The target is a portion of kinesin light chain from the sponge Amphimedon queenslandica. The site is a largely helical surface, where exposed aliphatic and aromatic side chains lie among charged and polar ones.

Target sequence: MYERLLGVDHCSSISAYYCCGAERNVVALRLLYRVRYLIMLTHGEDHPEMSNVDFYIGLLLSNAGHYEESQAYLESALRLQNKFHGSQSITVATIHHLLANSLTHIGAFAEAKQNKRKAYNIYRTKFGPDHARTVQSYKKREVYH

The binder is an antibody Fv, starting from: VH: QVQLQESGPGLVKPSETLSLTCTVSGFSGSDHIWHWVRQAPGKGLEWLGVIIQKEFTEYNTPFTSRLTISVDTSKNQFSLKLSSVTAADTAVYYCARAEALSIDHWGQGTLVTVSS VL: EIVLTQSPDFQSVTPKEKVTITCRASQSVGNFLHWYQQKPDQSPKLLIKHADTLESGIPSRFSGSGSGTDFTLTINSLEAEDAATYYCQQVFDLPYTFGQGTKLEIK

Backbone model:
């Protein structure tokens, strides 16, 4: 019931904004894992650029349907974004949106709803209520309780 | 402070191999992310490829059969070899370093002309 | 491969004016877009990474915005030393690609 109301969103429902390139994810992921490993060796996990690397890994894993792994990288990216780049950026909103999608696929619907709300609030503040990304962040199937 | 310097022949005959070396200085000797980018005279930038951790490489599609990027850590150098060159390969060649996905250090560039 | 189309190709500008350069991607690249400045006879220089993050040492008159397919580089008060060619680059999908460039000259 709740899955029906939330809708299990595929690439098309996040919007085309982040869905392109799914068929090339393996090549890009191989590169990103190497980059991540090198940053870890040279600077450790708490490095400003690691936030962008983990964000990209999380995005590509989500596009490939690896939602639990995607969640882990997106949570790391969110922590680093908050630490180094601020908590109200468009990037933070996008990470929350992608987390909501992964959490929905995992069945963690309450946490998914919280992340959708956080993304919506940032998009609305930055773009206003009628912008396509603001509308996209809240118009997907409502959770019925 | 990372510094990059390209070196190699400025003139290469058609069908031969273009070979360039980038000498790296001012870093701790840790592995880095190394790129090659070129720019034909009066034209824009073209990404050629990347090498990470001395052995992981990805090349731009037109170059997968002709391009080799390699690292010599004992000399703090990385290299480009482009085989079977034509006049279309005439360009300024840049070696470059990335911290992650953005290129934050560039060499000065070296012009390579492919001509008979 | 992802094509980046910049506008305008060329612009003659007056010092102190606000300048806007656009980059449009043939498909979404998220925020995985960088801006570079190349002065005549010089190597490119990183200005802005990930659409909107100013690189260390770059003057605050430079800013970037956008995500997905539409991106903007803004110079809020043009200085004479800003005469250069500007390139956007996407790092979302291989092969990595650059826009064709936008040349700014001083009137």
């Amino acid at each position: 019931m709740y899955e029906r109301l939330l809708g299990v969103d595929h690439c098309s429902s996040i919007s085309a904004y982040y869905c392109c390139g799914a068929e090339r994810n393996v090549v890009a992921l191989r590169l990103l894992y190497r980059v991540r490993y090198l940053i870890m060796l040279t600077h450790g996990e708490d490095h400003p650029e690691m936030s962008n690397v983990d964000f990209y890994i999380g995005l590509l894993l989500s596009n490939a349907g690896h939602y639990e792994e995607s969640q882990a990288y997106l949570e790391s990216a969110l922590r680093l974004q908050n630490k180094f780049h601020g908590s109200q950026s468009i990037t933070v909103a996008t990470i929350h949106h992608l987390l909501a999608n992964s959490l929905t696929h995992i069945g963690a619907f309450a946490e998914a709803k919280q992340n959708k709300r956080k993304a919506y609030n940032i998009y609305r503040t930055k773009f206003g209520p009628d912008h396509a990304r603001t509308v996209q962040s809240y118009k997907k199937r409502e959770v019925y309780h | 402070q990372v510094q990059l310097q390209e070196s190699g022949p400025g003139l290469v005959k058609p069908s031969e191999t273009l070979s360039l070396t980038c000498t790296v200085s001012g870093f701790s000797g840790s592995d880095h992310i190394w790129h090659w980018v070129r720019q034909a005279p009066g034209k824009g930038l073209e990404w050629l490829g990347v090498i990470i951790q001395k052995e992981f490489t990805e090349y731009n599609t037109p170059f997968t059969s002709r391009l080799t990027i390699s690292v010599d850590t004992s000399k703090n150098q990385f290299s480009l070899k482009l085989s079977s060159v034509t006049a279309a390969d005439t360009a300024v060649y840049y070696c470059a370093r990335a911290e992650a996905l953005s290129i934050d250090h560039w060499g000065q560039g070296t012009l390579v002309t492919v001509s008979s | 491969e992802i094509v980046l189309t910049q506008s305008p190709d060329f612009q003659s500008v007056t010092p102190k004016e606000k300048v806007t350069i656009t980059c449009r991607a043939s498909q979404s690249v998220g925020n995985f877009l960088h801006w570079y400045q190349q002065k005549p006879d010089q190597s490119p220089k990183l200005l802005i990474k990930h659409a909107d993050t100013l690189e260390s040492g770059i003057p605050s008159r430079f800013s970037g915005s956008g995500s997905g397919t539409d991106f903007t580089l803004t110079i809020n008060s043009l200085e004479a030393e800003d005469a250069a060619t500007y390139y956007c680059q996407q790092v979302f999908d291989l092969p990595y690609t650059f826009g064709q460039g936008t040349k700014l000259e001083i009137k």

All structures and binding outcomes here are computed, and none is measured. Numbering is sequential along each chain. Binder residues carry H: for heavy or L: for light, and residues without a prefix belong to the target. Each design is built on and compared with the best so far, called the working design.

Would L:N31D be a step backward for this binder?

Prediction: Yes, binding worsens greatly. In CDR-L1, L:Asn31 hydrogen-bonds to Thr91. Aspartate keeps the shape but adds a charge and cannot donate a hydrogen bond, which may be the trouble. The variant cannot be placed reliably on the target, so its contacts are unknown.

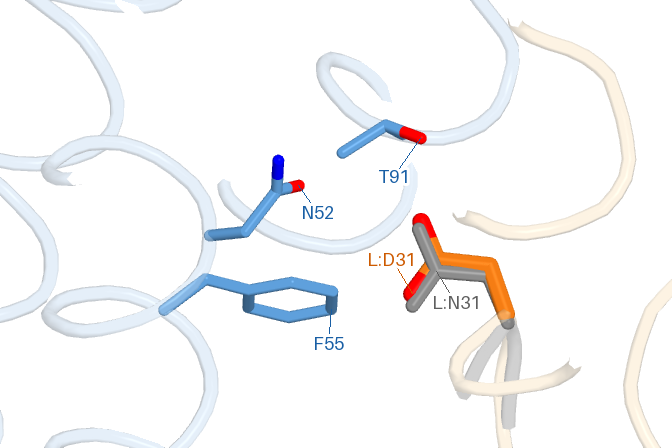
L:N31D is overlaid on the earlier pose near Asn52, Phe55 and Thr91, with the old side chain gray, the new one orange and target residues blue. Dashes in these pictures mark polar contacts in a single prediction; the text follows the consensus of the predictions, so the two can differ.

Suppose someone swaps in H:I52W + H:F56Y. Is that an upgrade for binding?

Prediction: No, a severe downgrade. Both original CDR-H2 residues rest against Leu31 and Arg34, and H:Phe56 also meets Arg30. A bulky indole and an added hydroxyl could crowd this patch, but no dependable complex emerges, and neither edit can be blamed alone.

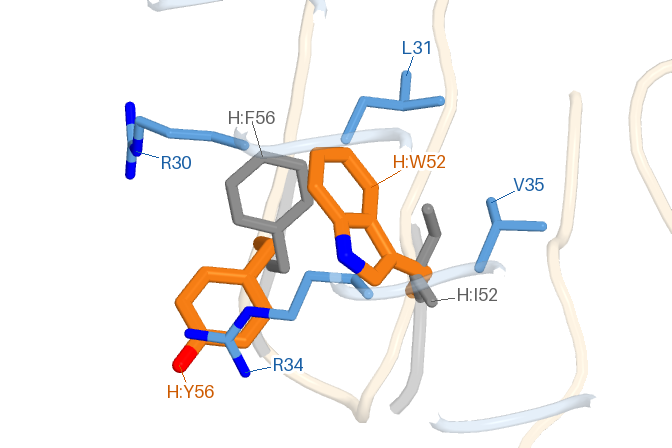
H:I52W + H:F56Y is overlaid on the earlier pose beside Arg30, Leu31, Arg34 and Val35.

If we make H:L101G, do we lose affinity?

Prediction: Yes, affinity falls sharply. H:Leu101 in CDR-H3 nestles against Leu32 and Tyr56, whereas the glycine variant's placement is uncertain. Removing the side chain probably sacrifices hydrophobic packing and may also loosen the loop.

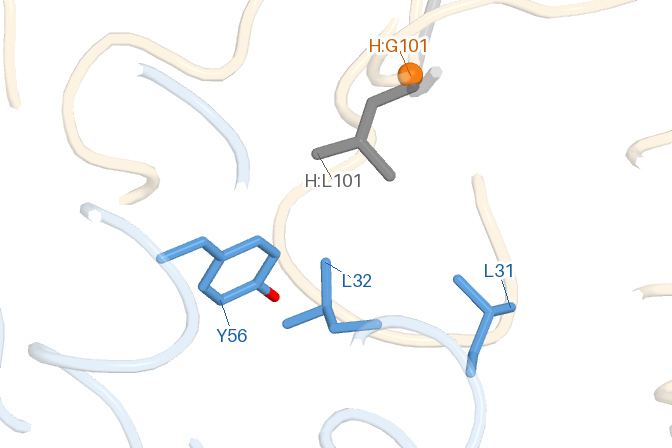
H:L101G is overlaid on the earlier pose with Leu31, Leu32 and Tyr56.

Is binding lower or higher after L:D93Q?

Prediction: Neither; essentially the same. L:Asp93 in CDR-L3 lies against Arg24 and forms a salt bridge with it, while glutamine keeps only the packing. Elsewhere, L:Phe92 gains contact with Leu59 and L:Ser28 lets go of Tyr17. The charge pair appears dispensable, but aspartate stays.

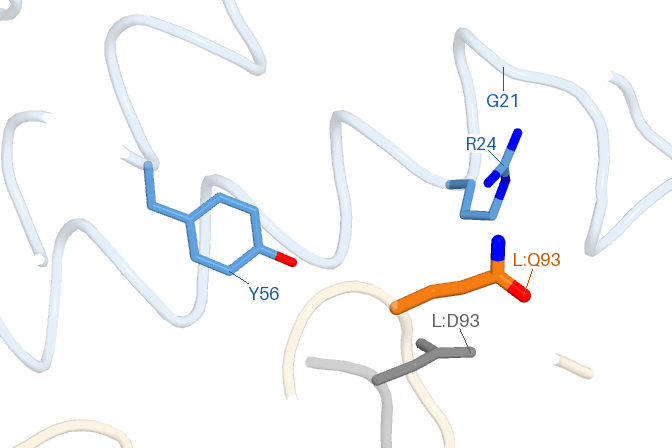
L:D93Q is shown with Gly21, Arg24 and Tyr56.

Would L:V91T set this binder back?

Prediction: No, more like standing still. Valine and the similarly shaped threonine both just graze Tyr56 from CDR-L3, so the hydroxyl probably has little to work with. L:Asn31 picks up Phe55 as L:Ser28 loses Tyr17, and the edit is left behind.

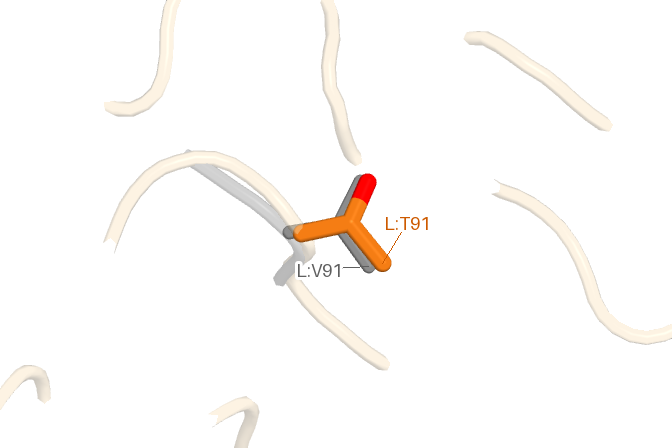
L:V91T is shown with no target residue near enough to draw.

Suppose we swap in H:D31Y + H:E58D. Is binding upgraded?

Prediction: No, downgraded. H:Asp31 in CDR-H1 only brushes Leu38 and Thr42, and H:Glu58 in CDR-H2 sits just as lightly by Val27 and Leu31. These faint contacts do not explain the loss, and the variant has no trustworthy pose to inspect.

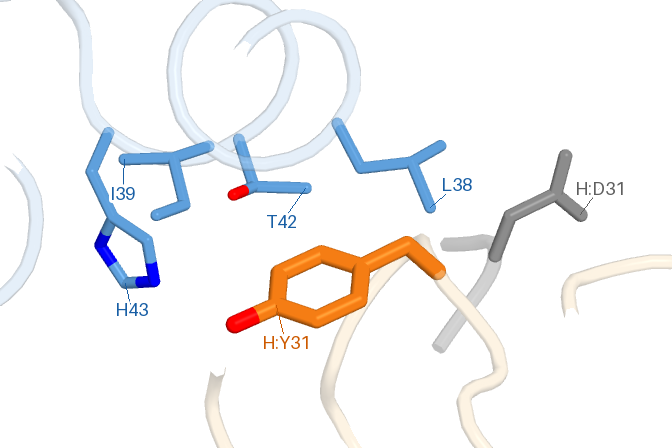
H:D31Y is shown with Leu38, Ile39, Thr42 and His43.

If we introduce L:G30Y, does it cost affinity?

Prediction: No, we gain a great deal. L:Gly30 in CDR-L1 hardly reaches Tyr17 and Tyr18, but tyrosine settles against Phe55 and Leu59. Covering this hydrophobic patch with a ring is the likely benefit. Alongside, L:Phe92 meets Leu59, L:Asn31 replaces L:His50 as a hydrogen-bond partner of Asn52, and L:Ser28 leaves Tyr17. This becomes the working design.

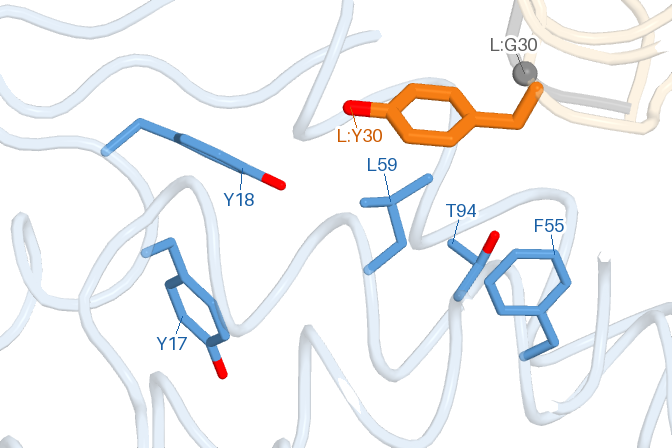
L:G30Y is shown with Tyr17, Tyr18, Phe55, Leu59 and Thr94.

Does binding come out lower or higher with H:L101Y + L:H50D?

Prediction: Much lower. Beforehand, H:Leu101 contacts Leu32, while L:His50 in CDR-L2 hydrogen-bonds to Glu49 and leans on Asn52. Afterward the binder sits differently, with the tyrosine against Thr42, His43 and Gly44 and the aspartate lacking a consistent partner. The ring may be too large, Glu49 may repel the aspartate, or both.

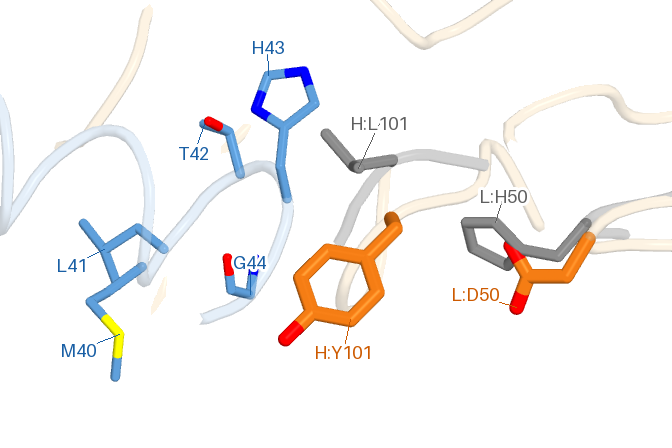
H:L101Y + L:H50D is shown near Thr42, His43 and Gly44, with the old binder overlaid on the new pose.

Suppose L:F32S goes in. Is that an upgrade?

Prediction: No, a downgrade in binding. L:Phe32 in CDR-L1 spans Asn52, Phe55 and Tyr56, of which serine retains only Tyr56. The serine and L:Asn31 both gain hydrogen bonds to that residue, but L:Phe92 loses its packing and backbone hydrogen bond there. The new polar contacts apparently cannot replace a broad aromatic face.

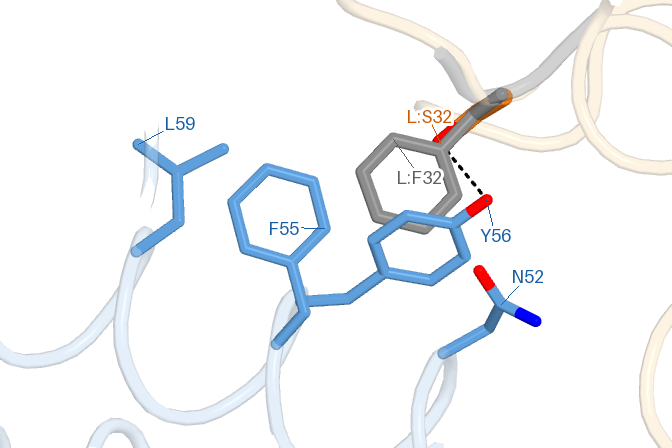
L:F32S is shown with Asn52, Phe55, Tyr56 and Leu59.

If we make H:Q53D, does affinity drop?

Prediction: No, affinity is about level. H:Gln53 in CDR-H2 hydrogen-bonds to Arg34 and lies along Arg34, Tyr37 and Leu38. The shorter aspartate exchanges all this for a salt bridge to Arg34, seemingly an even trade. Glutamine stays.

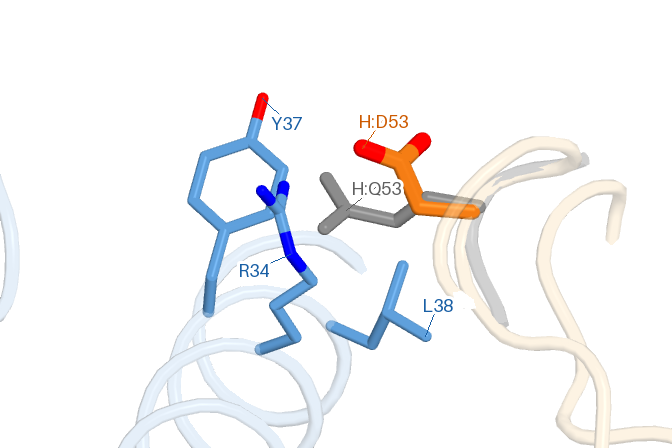
H:Q53D is shown with Arg34, Tyr37 and Leu38.

Is binding weaker or stronger after H:E58Y?

Prediction: Stronger. Both side chains contact Val27, and H:Gln53 loses its packing against Arg34, so no new partner explains the gain. An aromatic ring may simply suit a nonpolar valine better than a carboxylate does. The edit joins L:G30Y in the working design.

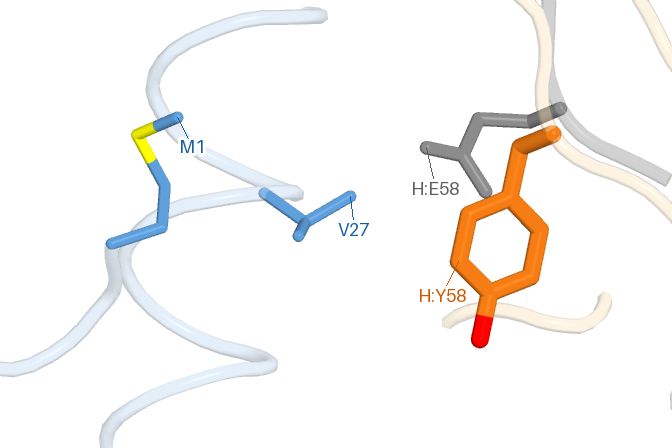
H:E58Y is shown with Met1 and Val27.

Would H:Q53V + L:H50S be a step backward?

Prediction: Yes, binding worsens. Valine only skims Arg34, giving up glutamine's hydrogen bond there and its contact with Tyr37 and Leu38. Serine hydrogen-bonds to Asn52 but lacks histidine's bond to Glu49. The H:Glu55 backbone gains a bond to Arg30, while H:Phe56 loses Arg34 and H:Glu99 loses its bond to His47. Either shortened side chain could be responsible.

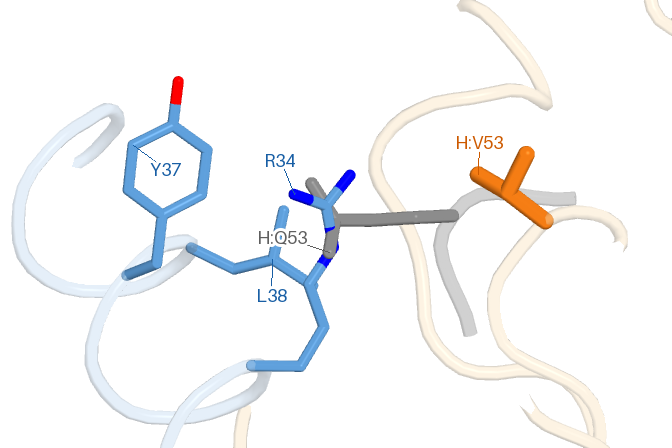
H:Q53V is shown with Arg34, Tyr37 and Leu38.

Suppose someone substitutes H:D31K. Does that upgrade binding?

Prediction: No, it is a downgrade. Aspartate scarcely meets Leu38, whereas lysine reaches Thr42, and H:Gln53 slips off Tyr37. That lost packing or the reversed charge may outweigh the new contact.

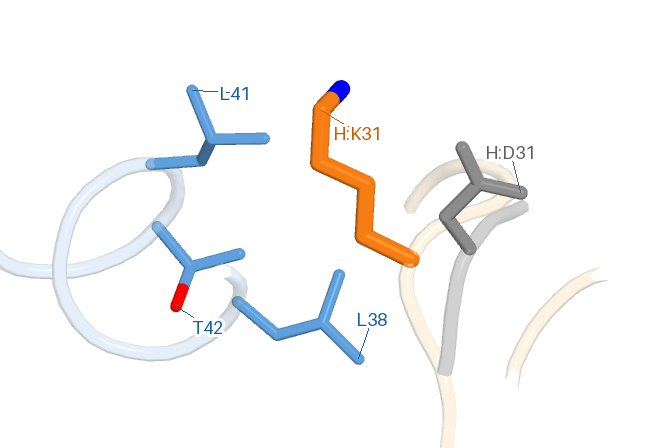
H:D31K is shown with Leu38, Leu41 and Thr42.

If we make H:S30I + L:Y96W, do we lose affinity?

Prediction: No, we gain it. In CDR-L3, tryptophan lies against Leu31, which tyrosine only grazes, and H:Gln53 regains its packing with Arg34. Neither serine nor isoleucine at H:30 in CDR-H1 holds a lasting target contact. The larger ring is a plausible cause, but the edits are not tested apart. Both enter the working design.

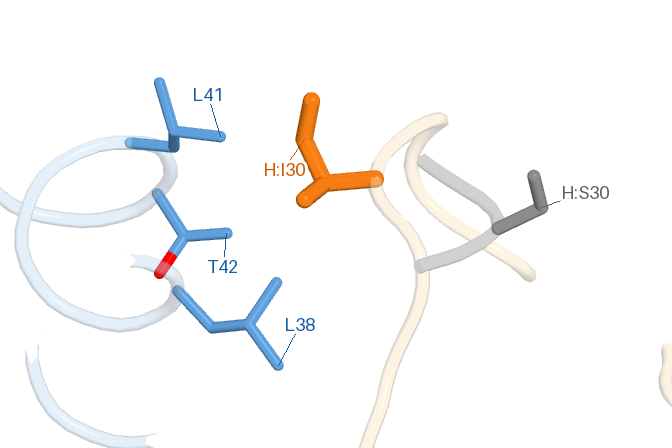
H:S30I is shown with Leu38, Leu41 and Thr42, with the old binder overlaid on the new pose.

Is binding lower or higher after H:Y58I + L:K49N?

Prediction: Lower. H:Tyr58 normally covers Val27, and the framework residue L:Lys49 forms a salt bridge with Glu49. The variant docks another way, with isoleucine against Phe55 and Thr94 and asparagine just reaching Arg24. Losing either the ring or the charge pair might unsettle the original arrangement.

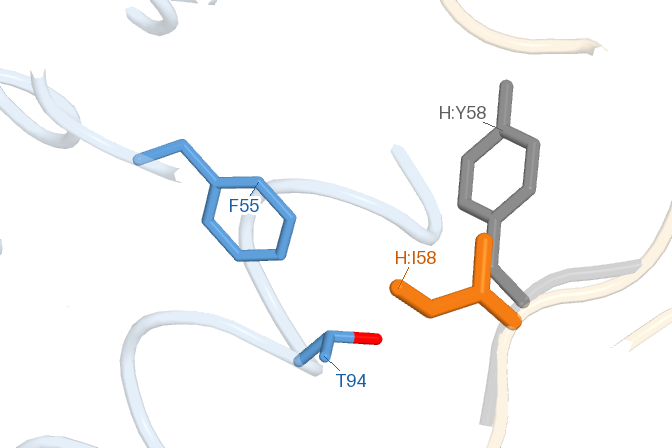
H:Y58I is shown with Phe55 and Thr94, with the old binder overlaid on the new pose.

Would H:H32F move this binder backward?

Prediction: No, binding roughly stands still. Phenylalanine turns a glancing CDR-H1 contact with Leu38 into closer packing, and H:Glu99 comes up against Glu49. The approach of like charges may offset the hydrophobic gain. Histidine stays.

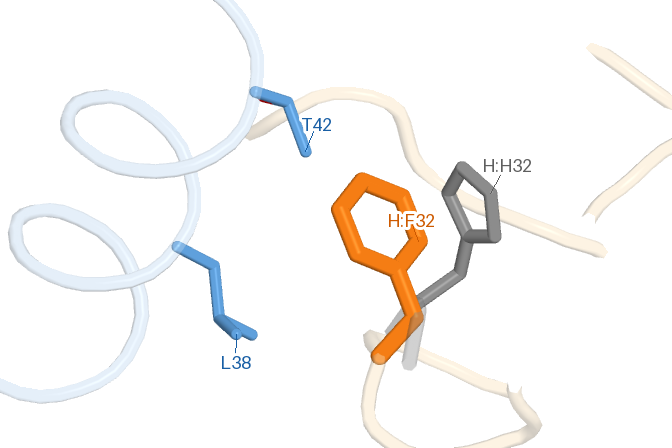
H:H32F is shown with Leu38 and Thr42.

Suppose we swap L:D93Q into the present working design. Is it an upgrade here?

Prediction: No, more of a wash for binding. Simple packing replaces the salt bridge to Arg24, and L:Ser67 loses its hydrogen bond to Arg133. Again the negative charge seems optional, and the edit is not kept.

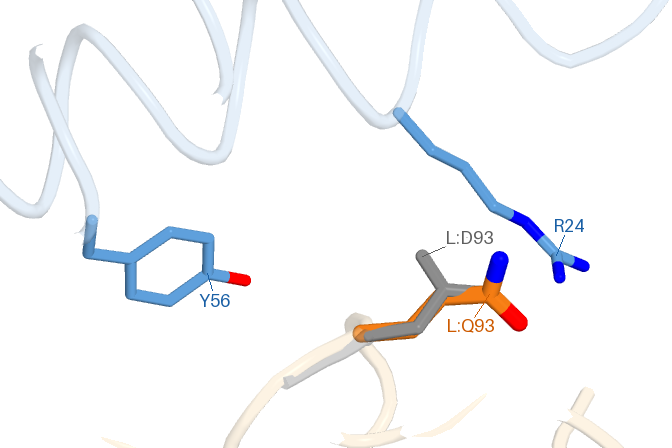
L:D93Q is shown with Arg24 and Tyr56.

The best design of the series carries H:S30I + H:E58Y + L:G30Y + L:Y96W. Its interface is modelled with confidence, and it is predicted to bind far better than the start.

Its sequence: VH: QVQLQESGPGLVKPSETLSLTCTVSGFSGIDHIWHWVRQAPGKGLEWLGVIIQKEFTYYNTPFTSRLTISVDTSKNQFSLKLSSVTAADTAVYYCARAEALSIDHWGQGTLVTVSS VL: EIVLTQSPDFQSVTPKEKVTITCRASQSVYNFLHWYQQKPDQSPKLLIKHADTLESGIPSRFSGSGSGTDFTLTINSLEAEDAATYYCQQVFDLPWTFGQGTKLEIK

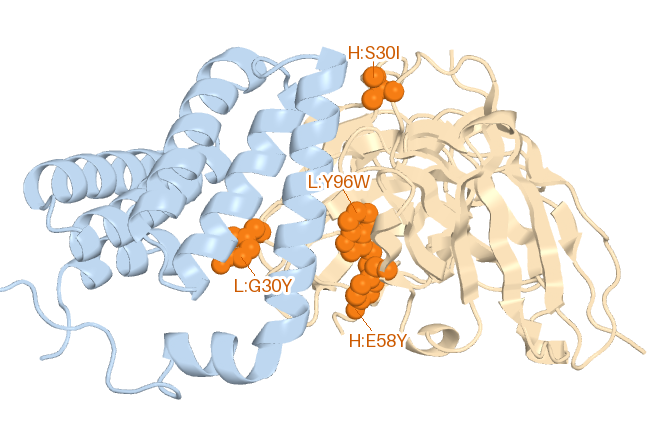
The whole complex shows the target in pale blue and the binder in pale orange, with side chains that differ from the start as orange spheres.

For this target, the predictions favor aromatic cover over exposed hydrophobic patches. L:Tyr30, L:Phe32 and L:Phe92 share the surface formed by Phe55, Tyr56 and Leu59, and H:Tyr58 covers Val27. H:Ile52, H:Phe56 and L:Trp96 gather around Leu31, though the tryptophan's benefit is seen only together with H:Ile30. Against Leu32, the preferred side chain is the medium-sized, aliphatic H:Leu101.

Around that packing, they favor a neutral amide at L:31 for Thr91 and Asn52, and a polar partner for Arg34 at H:53, either glutamine or aspartate. Paired edits also suggest keeping L:Lys49 and L:His50 beside Glu49, while L:93 accepts aspartate or glutamine. They weigh against shrinking H:Leu101 or L:Phe32, placing aspartate at L:31 or lysine at H:31, and enlarging H:52 and H:56 together.